# A nanobody against a YCII-related protein, replacement by replacement

The target is a YCII-related domain-containing protein from Bacteroidota, possibly one domain of a longer chain.

Target sequence: MHFILTYNTVDRFNDRKMRFRKEHLELVREYYDTGILIMGGALLEPNDVAVLIFKCESPREVEQFITSDPYYKNGLINSFDIRPWSVAIGGKSAPN

Starting nanobody: QVQLQESGGGLVQAGGSLRLSCAASGRTFEIYQMGWFRQAPGKEREFVAAISTFDDTTYDADSVKGRFAISRDNAKNTVYLQMNSLKPEDTAVYYCAARSYLSNNWSPGKFDYWGQGTQVTVSS

A model of the two together, with the target as the first chain:
């Protein structure tokens, strides 16, 4: 099962995230290494949305990621959506 | 399609309590989040509380925090709103709502399924 997590980020997110970036990347690596987080990034024009792709059995694992995420915990995320996603093509882990 | 049916509304004195129920029927296996909204006369529909499907994570509007509690019985496909310490300002039609994804955006336009509403009236 796949889910798309969308974060709508706060104004000046790139500046404001700096103090939390290390802890955020540690969480991301943890989920990536277990195969739950497949891919993540941010939209660029404008740069106000982050998208993360999860492979897991339920959206509970995505919700647990969010509640553990220092970006969310520190008020840098205005809102989120967790959408179930039917994959037609792709879905492999990042290259070794 | 999901159908939602509220019950439990009525007239209560200030300081009193009510428990609302929302029974869901139809295709409920794809519903990840259910919640309660309310609409007072002349006002827009506003968020009250929501609950996620899995770990019973709850969200409350600031105006009801500590007074209202949302809960869920998955075996009965039913969501409850326990309303305590009721105030005249809580007078409204209360609506059950649902959506087939999780979010913390409480805009009514982000919910796809709605009940008919149940009136709650709190007398002073």
């Amino acid at each position: 099962m796949h889910f798309i997590l969308t974060y709508n980020t706060v104004d000046r997110f790139n500046d404001r995230k700096m103090r939390f970036r290390k802890e955020h990347l540690e969480l991301v690596r943890e989920y990536y290494d277990t195969g739950i987080l497949i891919m993540g990034g941010a939209l660029l024009e404008p740069n106000d949305v982050a998208v993360l792709i999860f492979k897991c059995e339920s959206p509970r694992e995505v919700e647990q990621f969010i509640t553990s995420d220092p970006y969310y915990k520190n008020g840098l995320i205005n809102s989120f959506d967790i959408r179930p996603w039917s994959v037609a093509i792709g879905g492999k882990s990042a290259p070794n | 399609q999901v159908q939602l049916q509220e019950s439990g509304g009525g007239l209560v004195q200030a300081g009193g309590s009510l428990r609302l129920s929302c029974a869901a029927s139809g295709r409920t296996f794809e519903i990840y989040q259910m919640g309660w909204f309310r609409q007072a006369p002349g006002k827009e529909r506003e968020f009250v509380a929501a609950i996620s499907t899995f770990d019973d994570t709850t969200y409350d509007a600031d105006s009801v925090k500590g007074r209202f509690a949302i809960s869920r019985d998955n075996a009965k496909n039913t969501v409850y709103l326990q309303m305590n310490s009721l105030k005249p300002e809580d007078t409204a039609v209360y609506y059950c709502a649902a959506r087939s994804y999780l979010s913390n955006n409480w805009s009514p336009g982000k919910f796809d399924y709605w009940g008919q509403g149940t009136q709650v009236t709190v007398s002073s």

The site spans a target helix carrying P59, R60 and E63, a strand running from N78 to P84, and F3 on another strand. Numbering is sequential along each chain and follows no antibody scheme.

At the start, the nanobody's CDR3 residues Y101 to N104 lie along the strand. F54 and D55 of CDR2 face the helix, while Y32 of CDR1 covers target F3, P59 and P84. All structures and effects on binding here are computed, not measured. Each mutant is built on and compared with the best design so far, the reference.

## S100G/N104T

By the model's reckoning, S100G/N104T is a far weaker binder than the reference. In CDR3, S100 only grazes target P84, whereas N104 rests on target S79 and F80 and hydrogen-bonds to the F80 backbone through both main chain and side chain. The mutant cannot be placed with confidence. Losing the asparagine is the likelier cause, but the pair does not separate the two replacements.

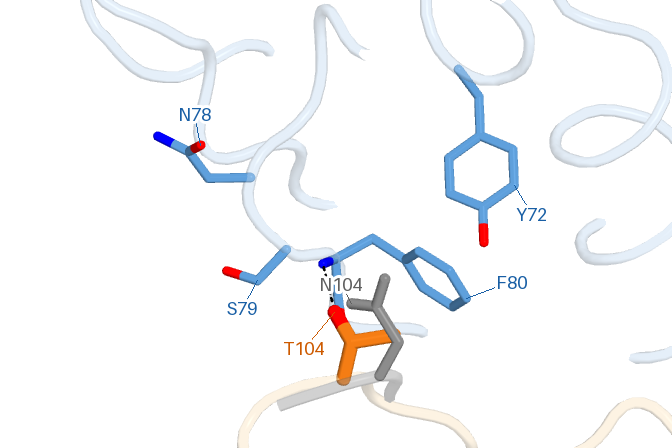
N104T beside target Y72, N78, S79 and F80, with the old side chain gray, the new one orange and the target's residues blue. Throughout, dashed lines are the polar contacts of just the one model drawn; the text goes by what most predictions agree on, which may be fewer bonds.

## L102T

The L102T mutant is predicted to bind far less avidly than the reference. L102 of CDR3 bridges helix and strand, touching target P59, E63 and I82 and pairing its backbone with that of I82. Threonine yields no reliable pose, presumably because it is too small and polar for this largely greasy spot.

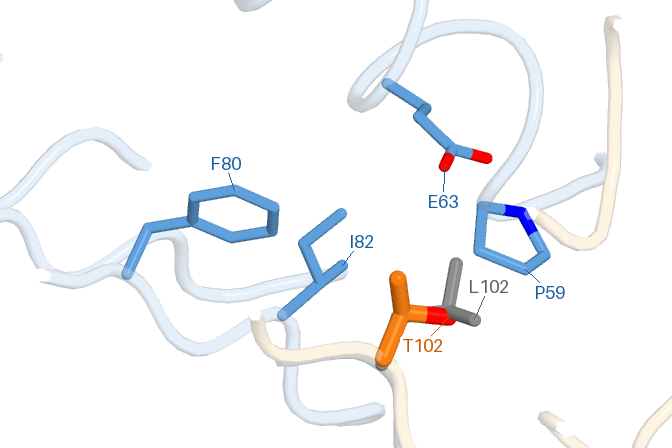
L102T among target P59, E63, F80 and I82.

## F54W

F54W improves predicted affinity and becomes the reference. The CDR2 phenylalanine lies against target P59 and R60, while tryptophan lies against S58 and P59. Its broader ring probably covers the start of the helix better, proline being a good partner for an aromatic face.

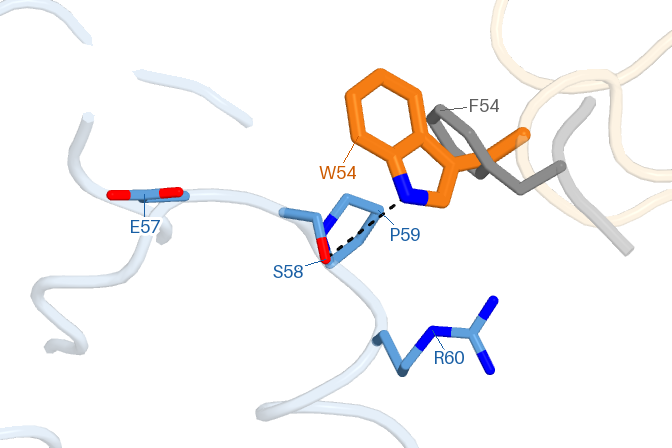
F54W near target E57, S58, P59 and R60, with the old binder laid onto the new pose.

## D55W

Set against the reference, D55W comes out weaker in the model. D55 of CDR2 sits near the like charge of target E63. Tryptophan removes that repulsion, contacts target P59 and E63, and hydrogen-bonds to E63. These apparent gains do not explain the loss, though the bulk may be hard to accommodate.

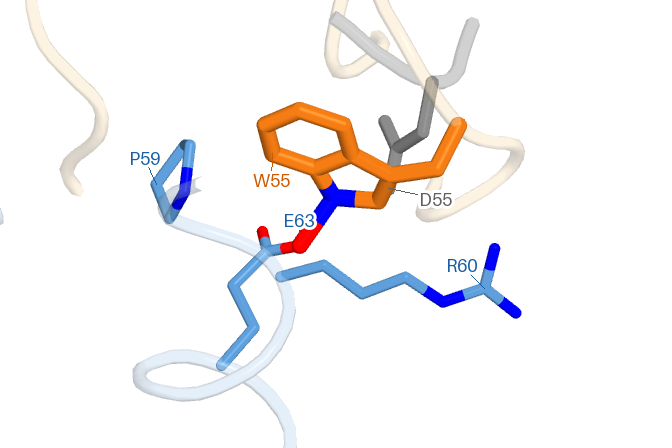
D55W beside target P59, R60 and E63.

## L102I

As for L102I, the nanobody is expected to bind better, and the replacement is carried forward. Both side chains touch target P59 and I82, with the same backbone hydrogen bond to I82. The contacts show no difference, but β-branched isoleucine may favor the extended backbone needed for strand pairing while staying hydrophobic, as threonine does not.

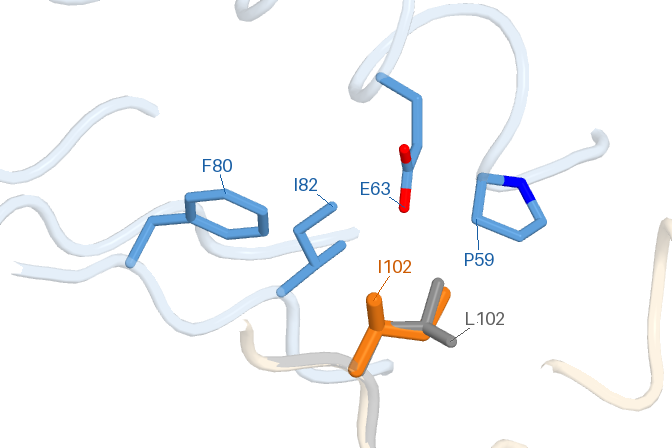
L102I among target P59, E63, F80 and I82.

## S103F

The model makes S103F a much weaker binder than the reference. S103 of CDR3 tucks against target D81 and hydrogen-bonds to it and to the backbone of target F80. With phenylalanine, no dependable pose emerges. The ring has no hydroxyl to offer and probably finds no room so close to the strand.

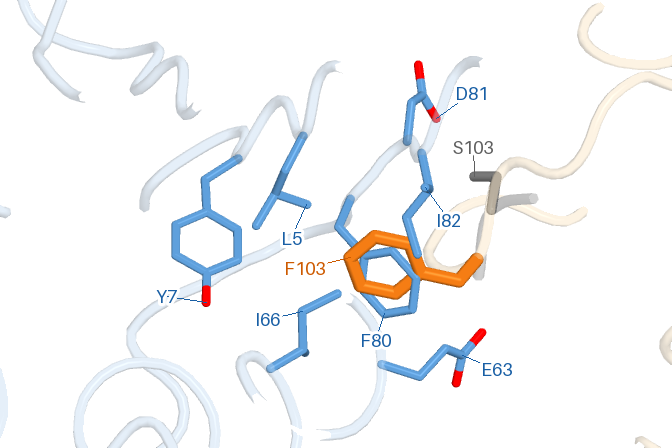
S103F laid onto the earlier design's pose, among target residues including Y7, I66, F80, D81 and I82.

## D55S/T57I

The D55S/T57I mutant is predicted to bind more avidly than the reference and takes its place. Neither CDR2 residue has a persistent contact just before the change. Afterwards, S55 touches target R60 and hydrogen-bonds to target E63, while I57 leans on E63.

Nanobody S52 and Y59 also gain hydrogen bonds to E63, and W54 exchanges a contact with E63 for one with target S58. In CDR3, Y101 loses its packing and K110 its salt bridge with target D81. Surrounding the glutamate with hydroxyls in place of a nearby acid plausibly outweighs those losses, though neither replacement can be credited alone.

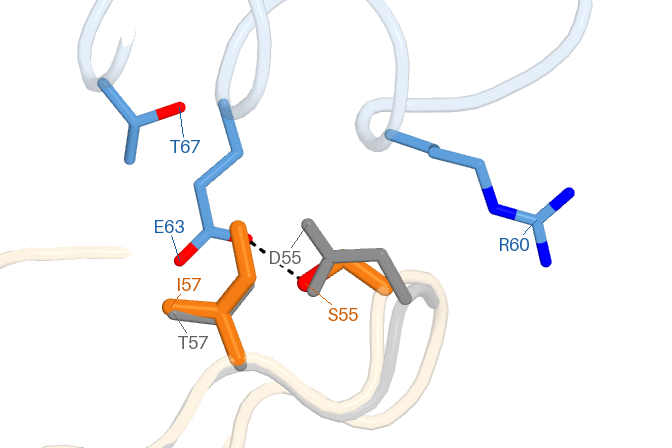
D55S/T57I near target R60, E63 and T67, with the old binder laid onto the new pose.

## W106F

W106F leaves predicted affinity about where it is and is not kept. Neither ring at this CDR3 position holds a contact with the target, which fits the lack of effect.

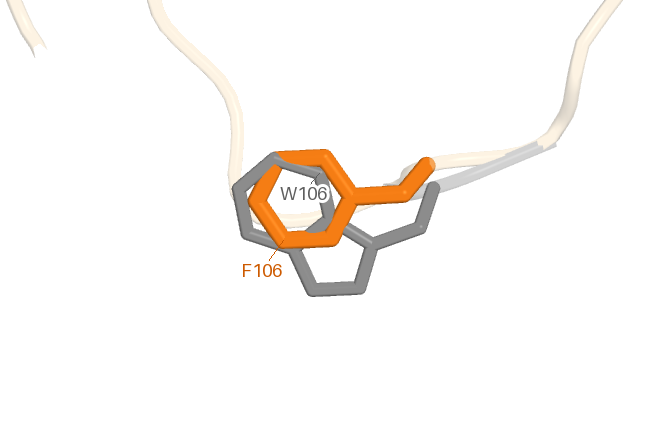
W106F, with no target residue close enough to be drawn.

## K110R

K110R and the reference are roughly equivalent in the model, so lysine stays. Arginine forms a salt bridge from CDR3 to target D81, where lysine now has no lasting contact. Such a bridge may do little more than repay the cost of shedding water.

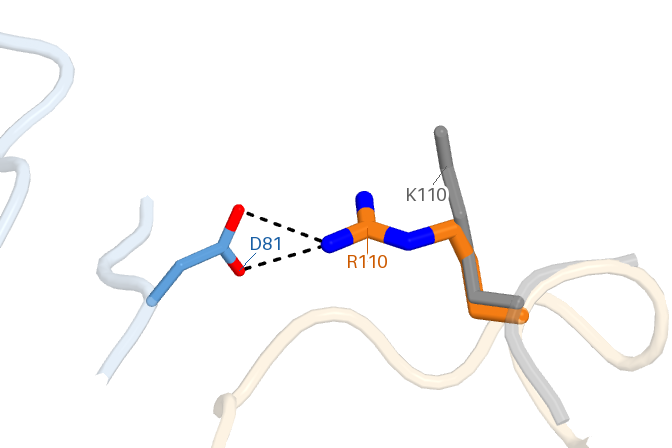
K110R beside target D81.

## W54L

With W54L, the nanobody ends up with poorer predicted binding. Leucine keeps the contact with target P59 and the backbone hydrogen bond to target R60, but no longer reaches target S58. Together with F54W, this suggests that a broad ring is what counts here.

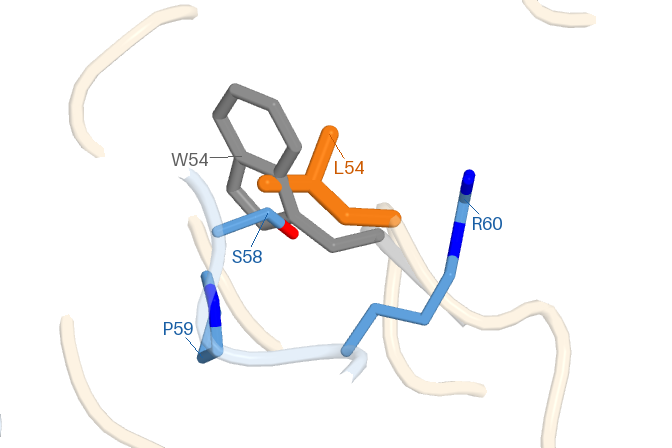
W54L against target S58, P59 and R60.

## T53A

By the model's estimate, T53A is a weaker binder than the reference. Neither residue at this CDR2 position steadily touches the target, yet nanobody Y32 loses target F3 and P59, and S55 loses its hydrogen bond to target E63. The threonine may brace the loops that present those residues.

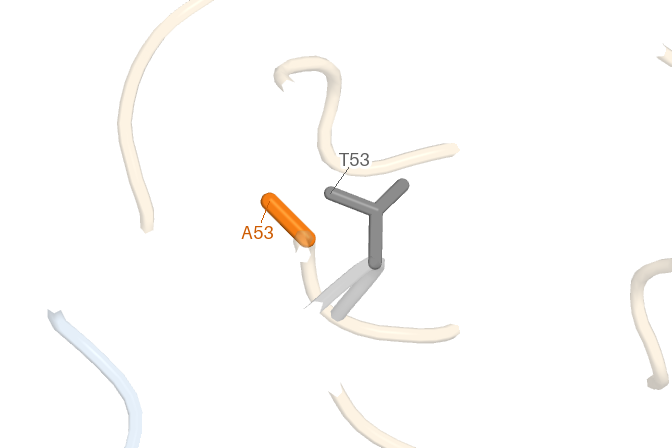
T53A, with no target residue near enough to show.

## Y59M

The Y59M mutant is expected to bind less avidly than the reference. The CDR2 tyrosine hydrogen-bonds to target E63, whereas methionine settles against target F80. The new nonpolar contact apparently does not make up for the hydroxyl.

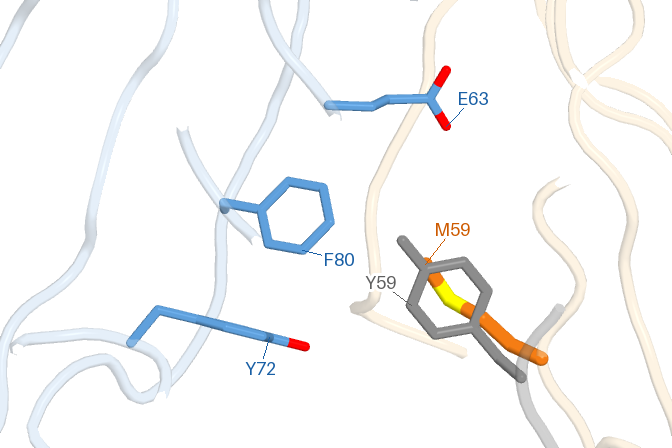
Y59M near target E63, Y72 and F80.

## F29S

F29S leaves computed affinity essentially unchanged and is not adopted. This CDR1 position has no sustained target contact with either side chain, which is probably why so large a chemical change is tolerated.

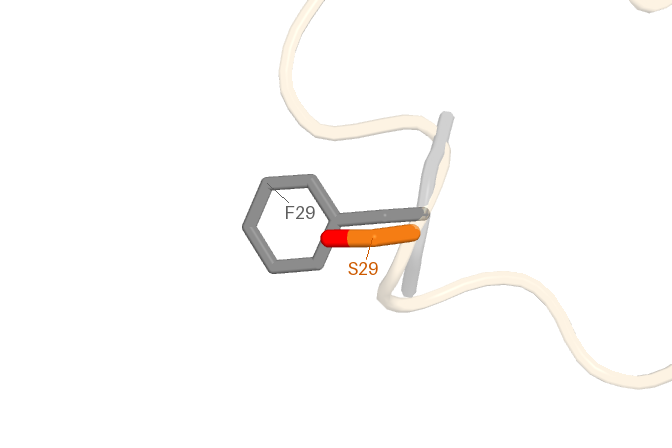
F29S, with no target residue within drawing distance.

## N104G

Compared with the reference, N104G is far weaker in the model. Glycine keeps the main-chain pairing with target F80 but gives up the side-chain hydrogen bond and the packing on target S79 and F80. Further off, nanobody Y32, W54 and Y101 lose target F3, S58 and R83, respectively. The asparagine seems to help seat the whole interface.

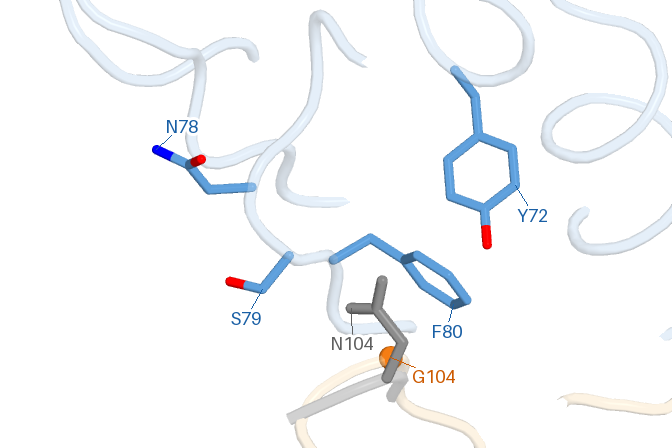
N104G beside target Y72, N78, S79 and F80.

## Y32F

As for Y32F, the nanobody is predicted to bind about as well as before, and tyrosine is retained. Both CDR1 rings cover target F3, P59 and P84, so the hydroxyl appears dispensable on this nonpolar patch.

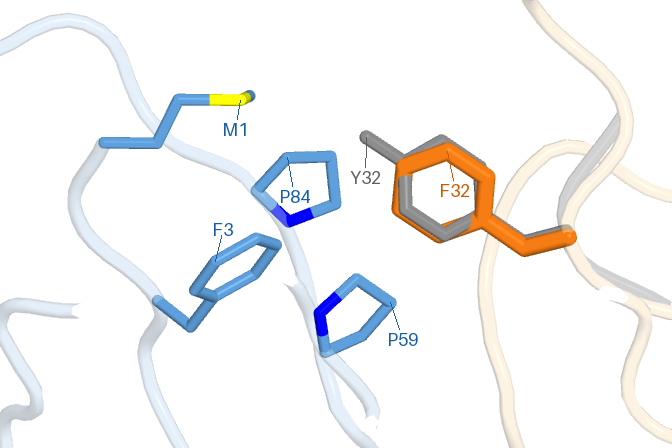
Y32F against target M1, F3, P59 and P84.

## Y101H/N104S

The model reckons Y101H/N104S a far weaker binder than the reference. In CDR3, Y101 lies on target R83, while histidine only brushes target I82. S104 keeps the hydrogen bonds and packing with target F80 but loses target S79, and nanobody Y32 slips off target F3. Reduced packing along the strand is a plausible cause, and either replacement could be responsible.

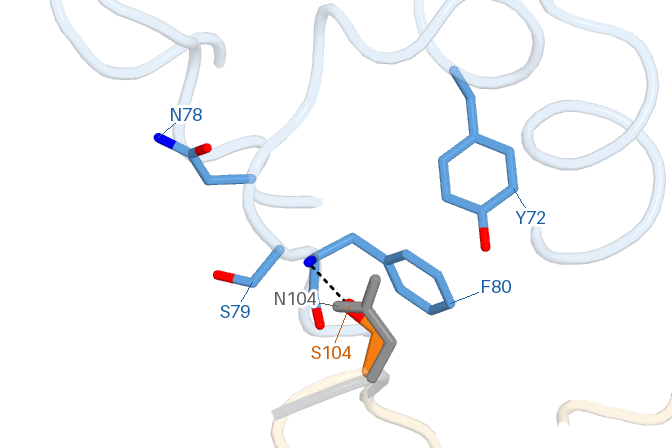
N104S beside target Y72, N78, S79 and F80.

## F54W/D55S/T57I/L102I and what the target wants

The best design carries F54W/D55S/T57I/L102I. It is predicted to bind far better than the start, with a confidently modelled interface.

Final sequence: QVQLQESGGGLVQAGGSLRLSCAASGRTFEIYQMGWFRQAPGKEREFVAAISTWSDITYDADSVKGRFAISRDNAKNTVYLQMNSLKPEDTAVYYCAARSYISNNWSPGKFDYWGQGTQVTVSS

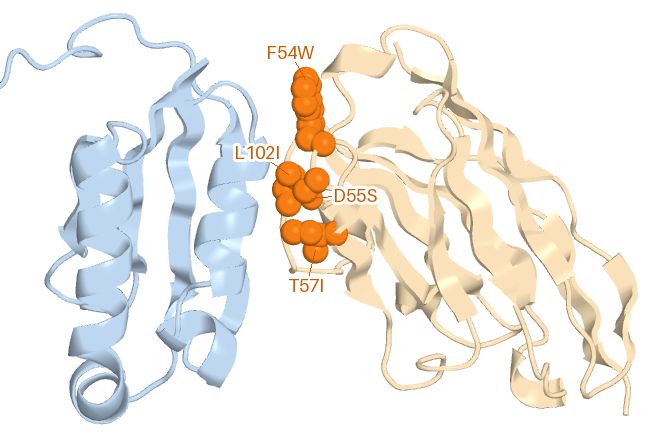
The whole final complex, target pale blue and nanobody pale orange, with side chains that differ from the start as orange spheres.

The predictions favor a CDR3 that pairs with the target strand at F80 and I82. It does best with hydrophobic isoleucine at 102, a small hydrogen-bonding serine at 103, and asparagine at 104 for both packing and hydrogen bonding. Y101 is worth keeping against target R83, although it is never tested alone.

On the helix, they favor a broad tryptophan at nanobody position 54 over target S58 and P59. Target E63 is best met by the hydroxyls of nanobody S52, S55 and Y59, with I57 alongside and T53 as a likely support. At nanobody position 32, either tyrosine or phenylalanine serves to cover target F3, P59 and P84.

In the nanobody, the predictions argue against a small polar residue at 102, large rings at 55 or 103, smaller side chains at 53, 54 or 104, and losing the hydroxyl at 59. An added contact, such as a salt bridge to target D81, need not improve predicted binding.